User: The target is the Immunity MXAN-0049 protein domain-containing protein, from bacteria.

Target sequence: MKNNRYFELYEKYKRDVNFVFDEESNGLTGVDLREGKIYNFEEPVRYTVDKLDSYIDSYDILPTIGGILVSEKLKKQFNDLSNKDLSFFPSIIYDEKGNSNNNFYFVSILNIVSCMDIEKSVIEKTRYGTTKIKKLIFKPNCLGEHLIVRMKEHDSYIIVSEEFKKRCEDSKLKGVEFIEEGDSIYTNI

Starting binder: RRRRRRRAKRYVLKSARQGEPSALKLLDRRGIDVEEIEEMSDEELDAYVDELDEDDGVFDGLFV

Predicted starting complex, target first:
């Protein structure tokens, strides 16, 4: 059997901004979005940004605060994961001038999986109990058949398989970045 | 709507304190000591939001 390699998923965007989940309009907190379930919104999920860039539609994943926004191109590459690893829901982004963009999908990651090798990883706890991951080492075969999961040890972390990474690269998806095992946001900041 | 924008700014900082990678990455690029944010109480975060002014640029690019 081949060795299983796993990566942390990140977004990279041309301008230094983030698309912010609109908690008040959507009626959920950003933390609620990490529950590993299909969400049933009544309306497209609302995000905000200062301005909608002319090049935004060239990106396949956007830098967000709260949740995940992806293009139709990315969604199509992972249609086989629909209602297994991922669920997709319409979104709408508003800027400060009232312009809108509805070309992206809100994504929920459906599985929360224990991925961290506690003995080999380096972690610290904040005084509020939040885990700071200084070095992230994965357990062997931790994703099983899943291509993308939330990490149970810290559910803001999105862990993907090598197959997920390969599909993104083969499709030339823009804005997707992968962090190698042994690294963390603290080593890549 | 100052209160609503302040609450949204607080949400961004709270996301970073809770370890959300995108929020940590944002604040670090804006010159914020993310390790200090991770150790702040709610009261310290509230005070910190009030200390940041528009010229600091921390929330530039966000509609908050």
């Amino acid at each position: 059997m081949k060795n299983n390699r796993y990566f942390e998923l990140y977004e990279k965007y041309k301008r230094d901004v983030n698309f912010v989940f609109d908690e008040e309009s959507n009626g959920l907190t950003g933390v609620d979005l990490r529950e590993g379930k299909i969400y049933n919104f009544e309306e497209p999920v609302r995000y905000t940004v200062d301005k909608l860039d002319s090049y935004i539609d060239s990106y396949d994943i956007l830098p967000t605060i709260g949740g995940i926004l992806v293009s139709e191109k990315l969604k199509k590459q992972f249609n086989d994961l629909s209602n297994k690893d991922l669920s997709f829901f319409p979104s709408i982004i508003y800027d400060e001038k009232g312009n809108s963009n509805n070309n992206f999908y809100f994504v929920s990651i459906l599985n929360i999986v224990s991925c961290m090798d506690i003995e080999k990883s380096v972690i610290e706890k904040t005084r509020y109990g939040t885990t700071k991951i200084k070095k992230l080492i994965f357990k062997p075969n931790c994703l099983g058949e899943h291509l993308i999961v939330r990490m149970k040890e810290h559910d803001s972390y999105i862990i993907v398989s090598e197959e997920f990474k390969k599909r993104c690269e083969d499709s030339k998806l823009k804005g997707v970045e992968f962090i190698e095992e042994g690294d963390s946001i603290y080593t890549n900041i | 709507r100052r209160r609503r924008r302040r609450r949204a700014k607080r949400y961004v900082l709270k996301s970073a304190r809770q370890g959300e990678p995108s929020a940590l990455k944002l604040l670090d690029r804006r010159g914020i000591d993310v390790e200090e944010i991770e150790e702040m109480s709610d009261e310290e975060l509230d005070a910190y939001v009030d200390e940041l002014d528009e010229d600091d640029g921390v929330f530039d690019g966000l509609f908050v």

Advisor: Every structure and binding effect here is computed, not measured.

User: Could p.Gln18Asp give the binder a tighter hold on the target?

Advisor: Yes, the predicted hold is tighter. Binder position 18, in helix 1, keeps its backbone hydrogen bond to target His154, while binder Phe63 trades target Thr48 and Val49 for Val20. These contacts don't explain the gain, though an acid may suit the nearby target Arg34. This becomes the reference.

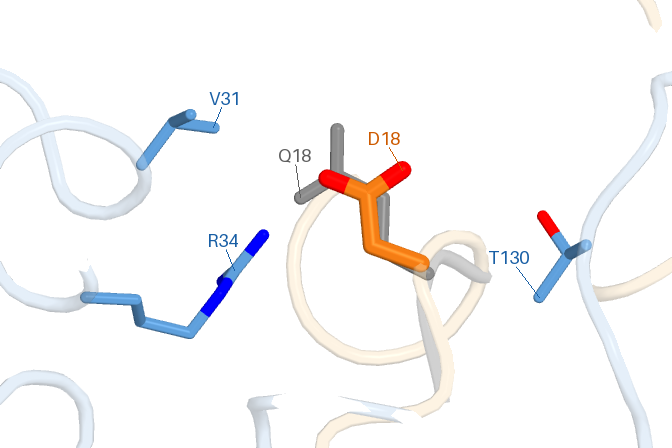
Binder p.Gln18Asp, old side chain gray and new orange, with target Val31, Arg34 and Thr130 in blue. Throughout, dashed lines are the polar contacts of just the one model drawn; the text follows the consensus of the predictions, so the two can differ.

User: Does p.Arg17Asp + p.Asp18Thr bind more tightly or more loosely than the reference?

Advisor: Far more loosely, by prediction, with no reliable placement on the target. Binder Arg17 only grazes target Thr130 in the reference, and the newly favored Asp18 is removed. Either mutation could be responsible.

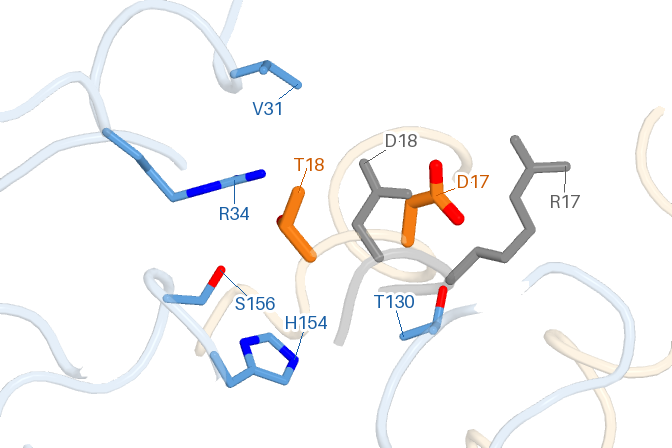
p.Arg17Asp + p.Asp18Thr overlaid on the earlier pose, near target Arg34, Thr130 and His154.

User: Does p.Gly61Glu improve or worsen binding?

Advisor: It greatly worsens predicted binding, leaving the pose uncertain. Gly61, in the binder's tail, pairs backbone to backbone with target Asp50. A side chain may disturb that close approach.

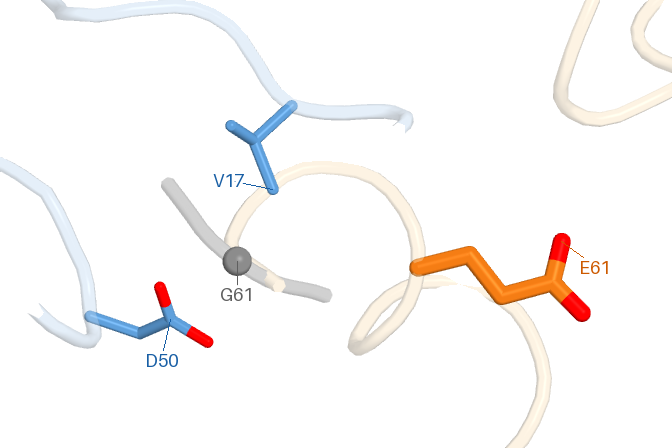
p.Gly61Glu overlaid on the earlier pose, near target Val17 and Asp50.

User: Could p.Leu26Phe + p.Glu35Ile tighten the hold?

Advisor: No, the modelled hold is much looser, and no dependable pose emerges. Binder Leu26 rests against target Asn18 and Ile65, and binder Glu35 forms salt bridges with target Lys132 and Lys134. The added bulk, the lost charge or both could matter.

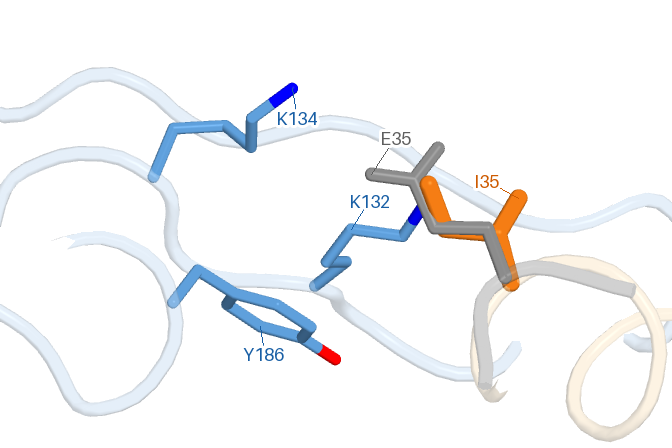
p.Glu35Ile with target Lys132, Lys134 and Tyr186.

User: Is binding tighter or looser with p.Leu24Ile + p.Arg30Tyr?

Advisor: Much looser, the prediction says, without a trustworthy pose. In helix 2, binder Leu24 lies against target Ile185, and binder Arg30 grips target Asp16 by its charge and backbone. Tyrosine cannot form that salt bridge, and isoleucine suits helices less well, but their effects aren't separated.

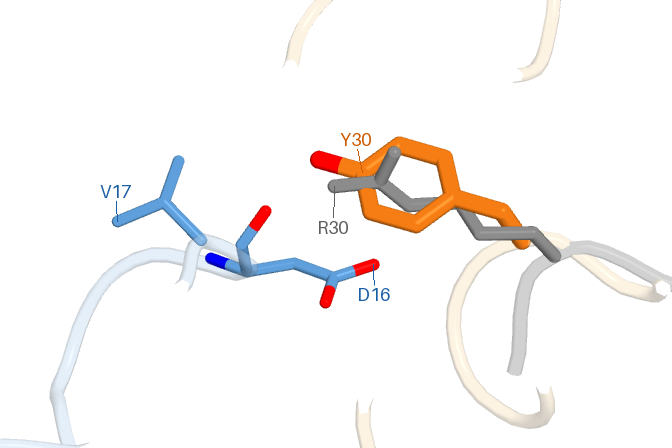
p.Arg30Tyr overlaid on the earlier pose, near target Asp16 and Val17.

User: Does p.Arg17Lys + p.Ala23Leu help or hurt?

Advisor: It hurts predicted binding badly, and the binder finds no convincing position. Lysine preserves the charge of binder Arg17, which is only lightly engaged. Binder Ala23 just reaches target Ile65, so leucine may lack room, though neither mutation is isolated.

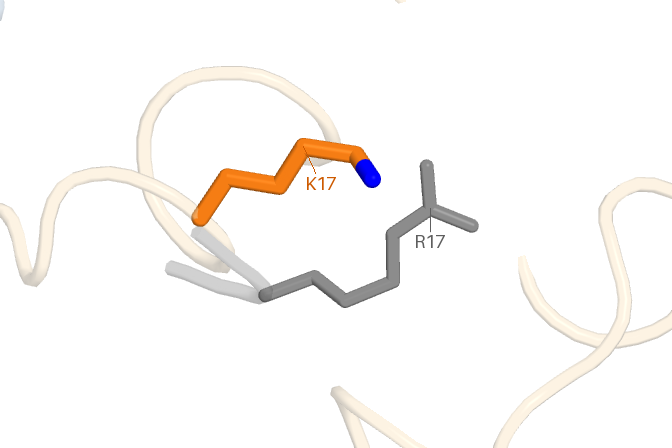
p.Arg17Lys overlaid on the earlier pose, with no target residue close enough to draw.

User: Could p.Lys25Arg + p.Glu38Gln strengthen the grip?

Advisor: Yes, a stronger grip is predicted. Binder Arg25 keeps lysine's packing on target Tyr10, and adds packing on Ile185 and a salt bridge to Glu177, plausibly through its longer reach. In helix 3, binder Gln38 gives up the salt bridge to target Lys132 but still lies against it and hydrogen-bonds to Tyr186. Binder Asp18 also now pairs with target Arg34. Neither mutation can take sole credit, and both join Asp18 in the new reference.

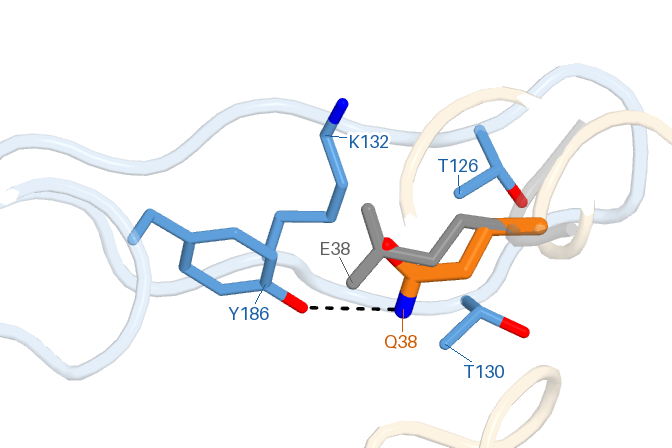
p.Glu38Gln with target Thr126, Thr130, Lys132 and Tyr186.

User: Does p.Leu62Asp bind more tightly or more loosely than this reference?

Advisor: Far more loosely in the model. The binder's tail loses leucine's packing on target Val20, and aspartate merely skims Arg15 and Asp50. Binder Arg4 also lets go of target Glu24 and Ser25. A charged group seems a poor substitute at this hydrophobic spot.

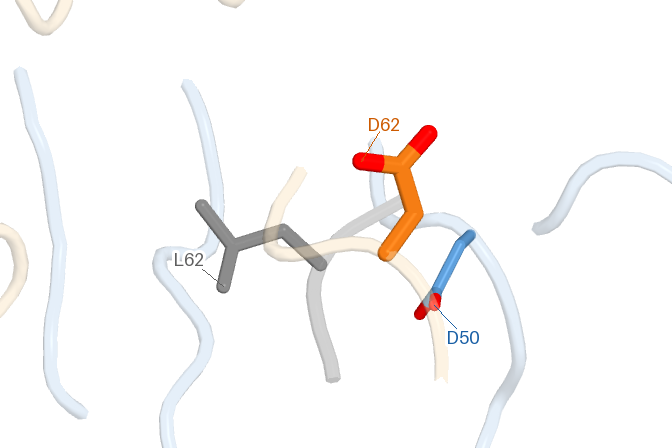
p.Leu62Asp near target Asp50, with the old binder overlaid on the new pose.

User: Does p.Glu35Asp improve or worsen binding?

Advisor: Neither; the prediction looks neutral. The shorter acid keeps the salt bridge to target Lys132 and loses Lys134 and Tyr186. It also escapes the like charge of target Glu124, which may offset those losses. The reference keeps Glu35.

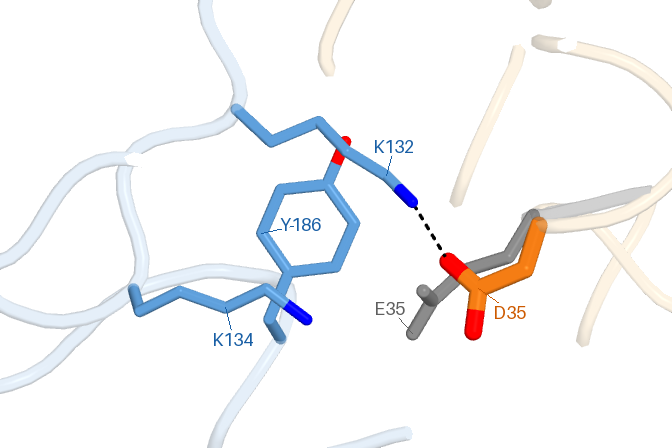
p.Glu35Asp with target Lys132, Lys134 and Tyr186.

User: Could p.Leu24Gln give a tighter hold?

Advisor: No, the expected hold is much looser. Leucine's packing on target Ile185 gives way to a faint touch on Tyr186, and the salt bridges from binder Asp18 and Arg25 to target Arg34 and Glu177 disappear. Hydrophobic packing here probably helps seat helix 2.

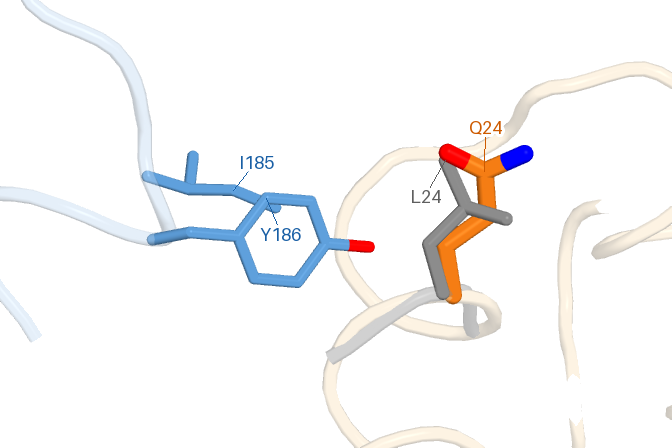
p.Leu24Gln with target Ile185 and Tyr186.

User: Is p.Leu24Gln + p.Glu39Gln tighter or looser than the reference?

Advisor: Far looser, as computed. Binder Gln24 again makes only glancing contact. Binder Gln39 keeps glutamate's hydrogen bonds with target Arg127, while its packing shifts there from Thr126. Since p.Leu24Gln is so costly alone, this says little about position 39.

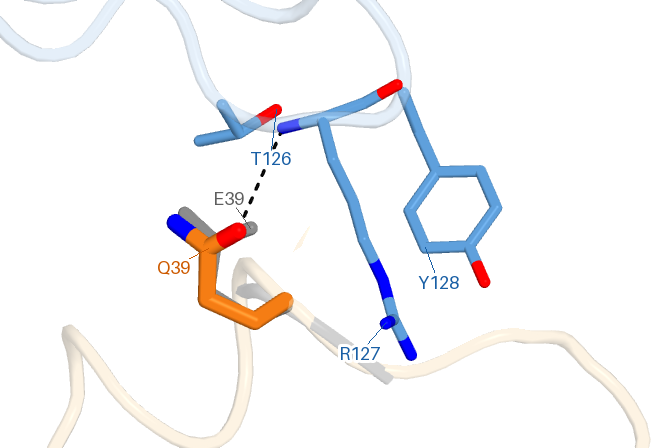
p.Glu39Gln with target Thr126, Arg127 and Tyr128.

User: Does p.Leu26Phe alone help or hurt?

Advisor: It hurts considerably in the prediction. The ring keeps leucine's contact with target Asn18 and adds Val17, but binder Arg29 loses its hydrogen bond to Asn18, and binder Gly61 its backbone pairing with target Asp50. The bulk may displace neighboring contacts, and could also account for the earlier result with p.Glu35Ile.

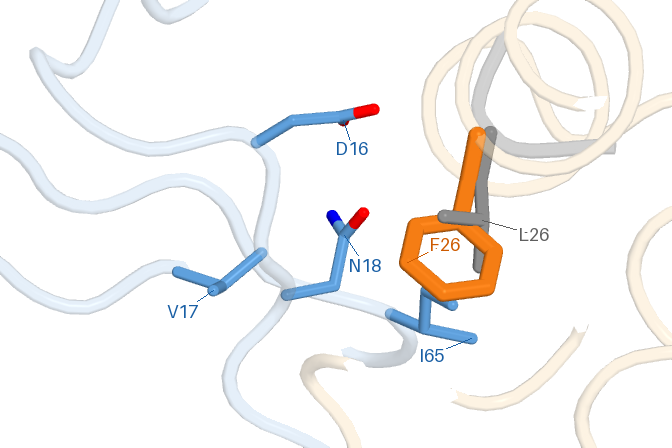
p.Leu26Phe with target Asp16, Val17, Asn18 and Ile65.

User: Could p.Ser22Asn + p.Arg29Leu tighten the hold?

Advisor: No, the predicted hold loosens sharply. Binder Asn22 keeps serine's hydrogen bond to target Glu11 and adds another to the Thr64 backbone. Binder Leu29 still touches target Asp16 but lacks arginine's salt bridge to it and hydrogen bond to Asn18. That loss is a plausible cause, though Asn22 may contribute.

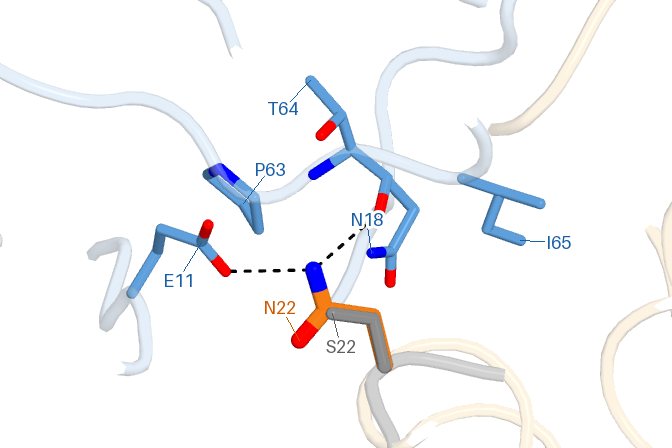
p.Ser22Asn with target Glu11, Asn18 and Thr64.

User: Does p.Ala23Tyr bind more tightly or more loosely?

Advisor: Much more loosely, by prediction, with no settled pose. Both this and the earlier leucine variant enlarge binder Ala23, suggesting little room beside target Ile65.

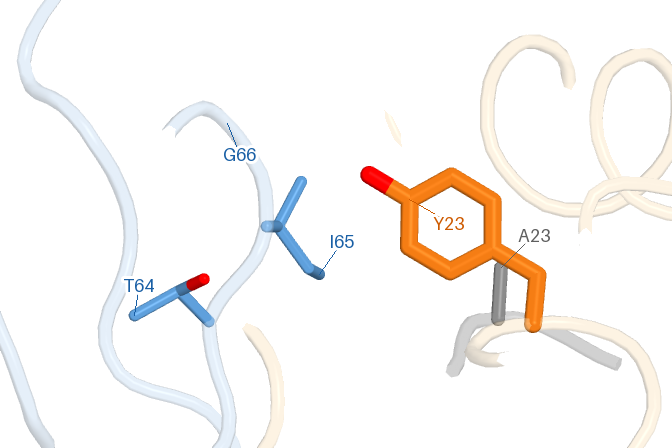
p.Ala23Tyr with target Thr64, Ile65 and Gly66.

User: Does p.Pro21Tyr + p.Arg29Ser improve or worsen binding?

Advisor: It worsens modelled binding severely, and the placement becomes unreliable. Binder Pro21, at the start of helix 2, nestles against target Tyr10, Ser156 and Tyr157, where tyrosine may not fit. Serine, like leucine, removes binder Arg29's charge beside target Asp16. Either could explain it.

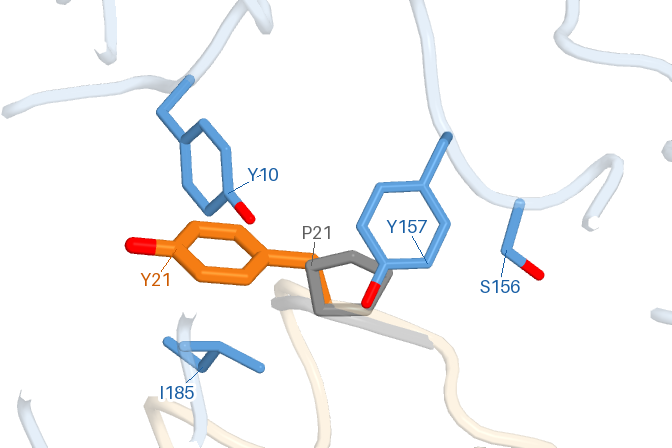
p.Pro21Tyr overlaid on the earlier pose, near target Tyr10, Ser156 and Tyr157.

User: Could p.Gly61Lys give a firmer hold?

Advisor: No, a far weaker hold is predicted. Despite a charge opposite to target Asp50, lysine makes no lasting contact, and glycine's backbone pairing is lost. Binder Arg4 also leaves target Glu24 and Ser25.

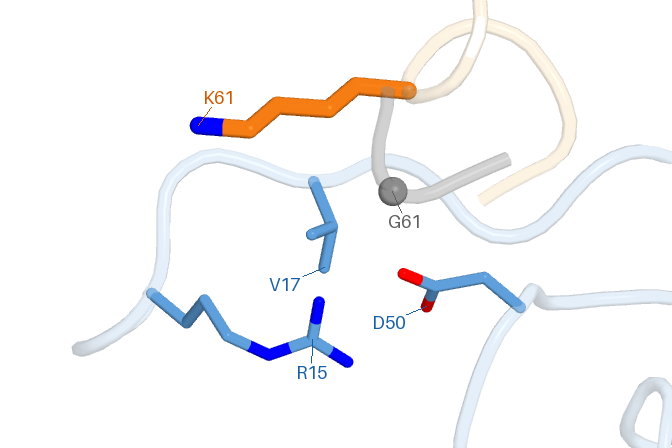
p.Gly61Lys with target Arg15, Val17 and Asp50.

User: Is p.Gly61Glu tighter or looser on the present reference?

Advisor: Again far looser in the prediction. Glutamate lies against the like-charged target Asp50, and the backbone pairing disappears. Since either charge fares poorly, the tail probably needs glycine's small size or backbone freedom.

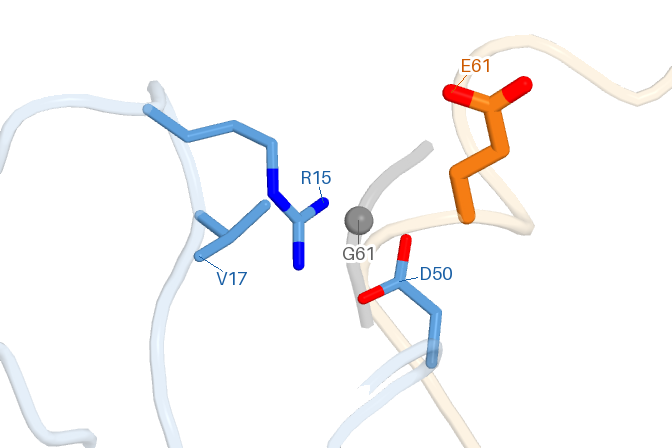
p.Gly61Glu with target Arg15, Val17 and Asp50.

User: Does p.Arg30Lys help or hurt?

Advisor: It hurts computed binding greatly. Lysine only brushes target Asp16, losing arginine's salt bridge and hydrogen bond to its backbone, and binder Arg29 releases target Asn18. Positive charge alone seems insufficient; arginine's reach and branched hydrogen-bonding tip probably matter.

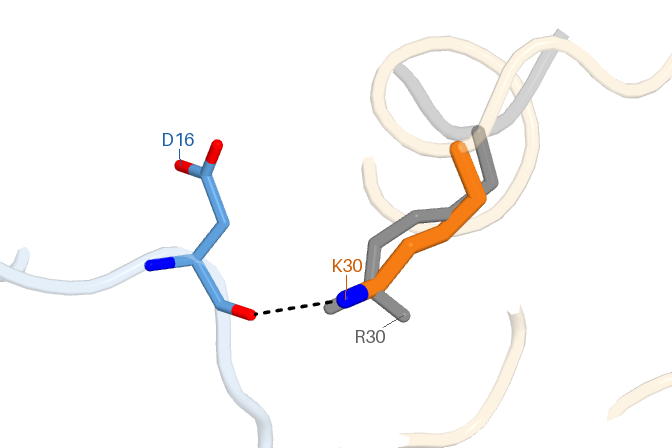
p.Arg30Lys with target Asp16.

User: Which design is best overall?

Advisor: The reference from round 7, p.Gln18Asp + p.Lys25Arg + p.Glu38Gln. It is predicted to bind far better than the start, with a confidently modelled interface.

Its sequence: RRRRRRRAKRYVLKSARDGEPSALRLLDRRGIDVEEIQEMSDEELDAYVDELDEDDGVFDGLFV

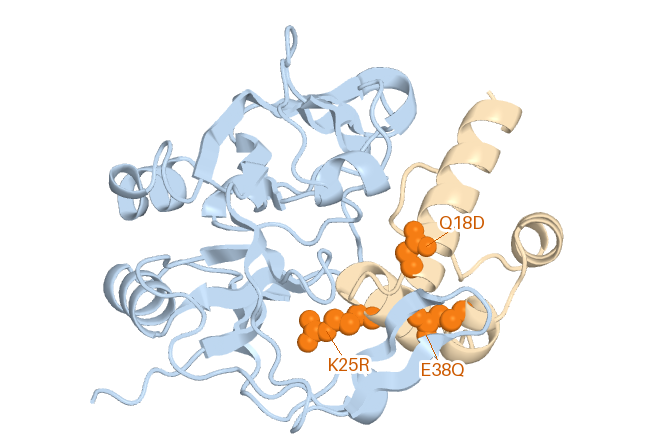
The final complex, target pale blue and binder pale orange, with side chains that differ from the start as orange spheres.

User: What does this target want from a binder?

Advisor: In helix 2, the predictions favor a small Ala23 beside target Ile65, hydrophobic Leu24 on Ile185, leucine rather than a ring at 26 against Asn18, and Arg30 on Asp16. Binder Pro21 and Arg29 look worth keeping, though they change only in combinations. In the tail, they favor Gly61 against the backbone of target Asp50 and hydrophobic Leu62 on Val20.

The predicted gains come from binder Asp18 near target Arg34, and jointly from Arg25 reaching Glu177 and Gln38 beside Tyr186. Binder position 35 accepts either acid opposite target Lys132. Binder Arg4, on target Asp22 and Glu24, and the packing of Tyr11 and Phe63 also carry the interface, but are never varied.

The predictions argue against extra bulk at binder positions 23 and 26, polar replacements at 24 and 62, charged side chains at 61, and lysine at 30.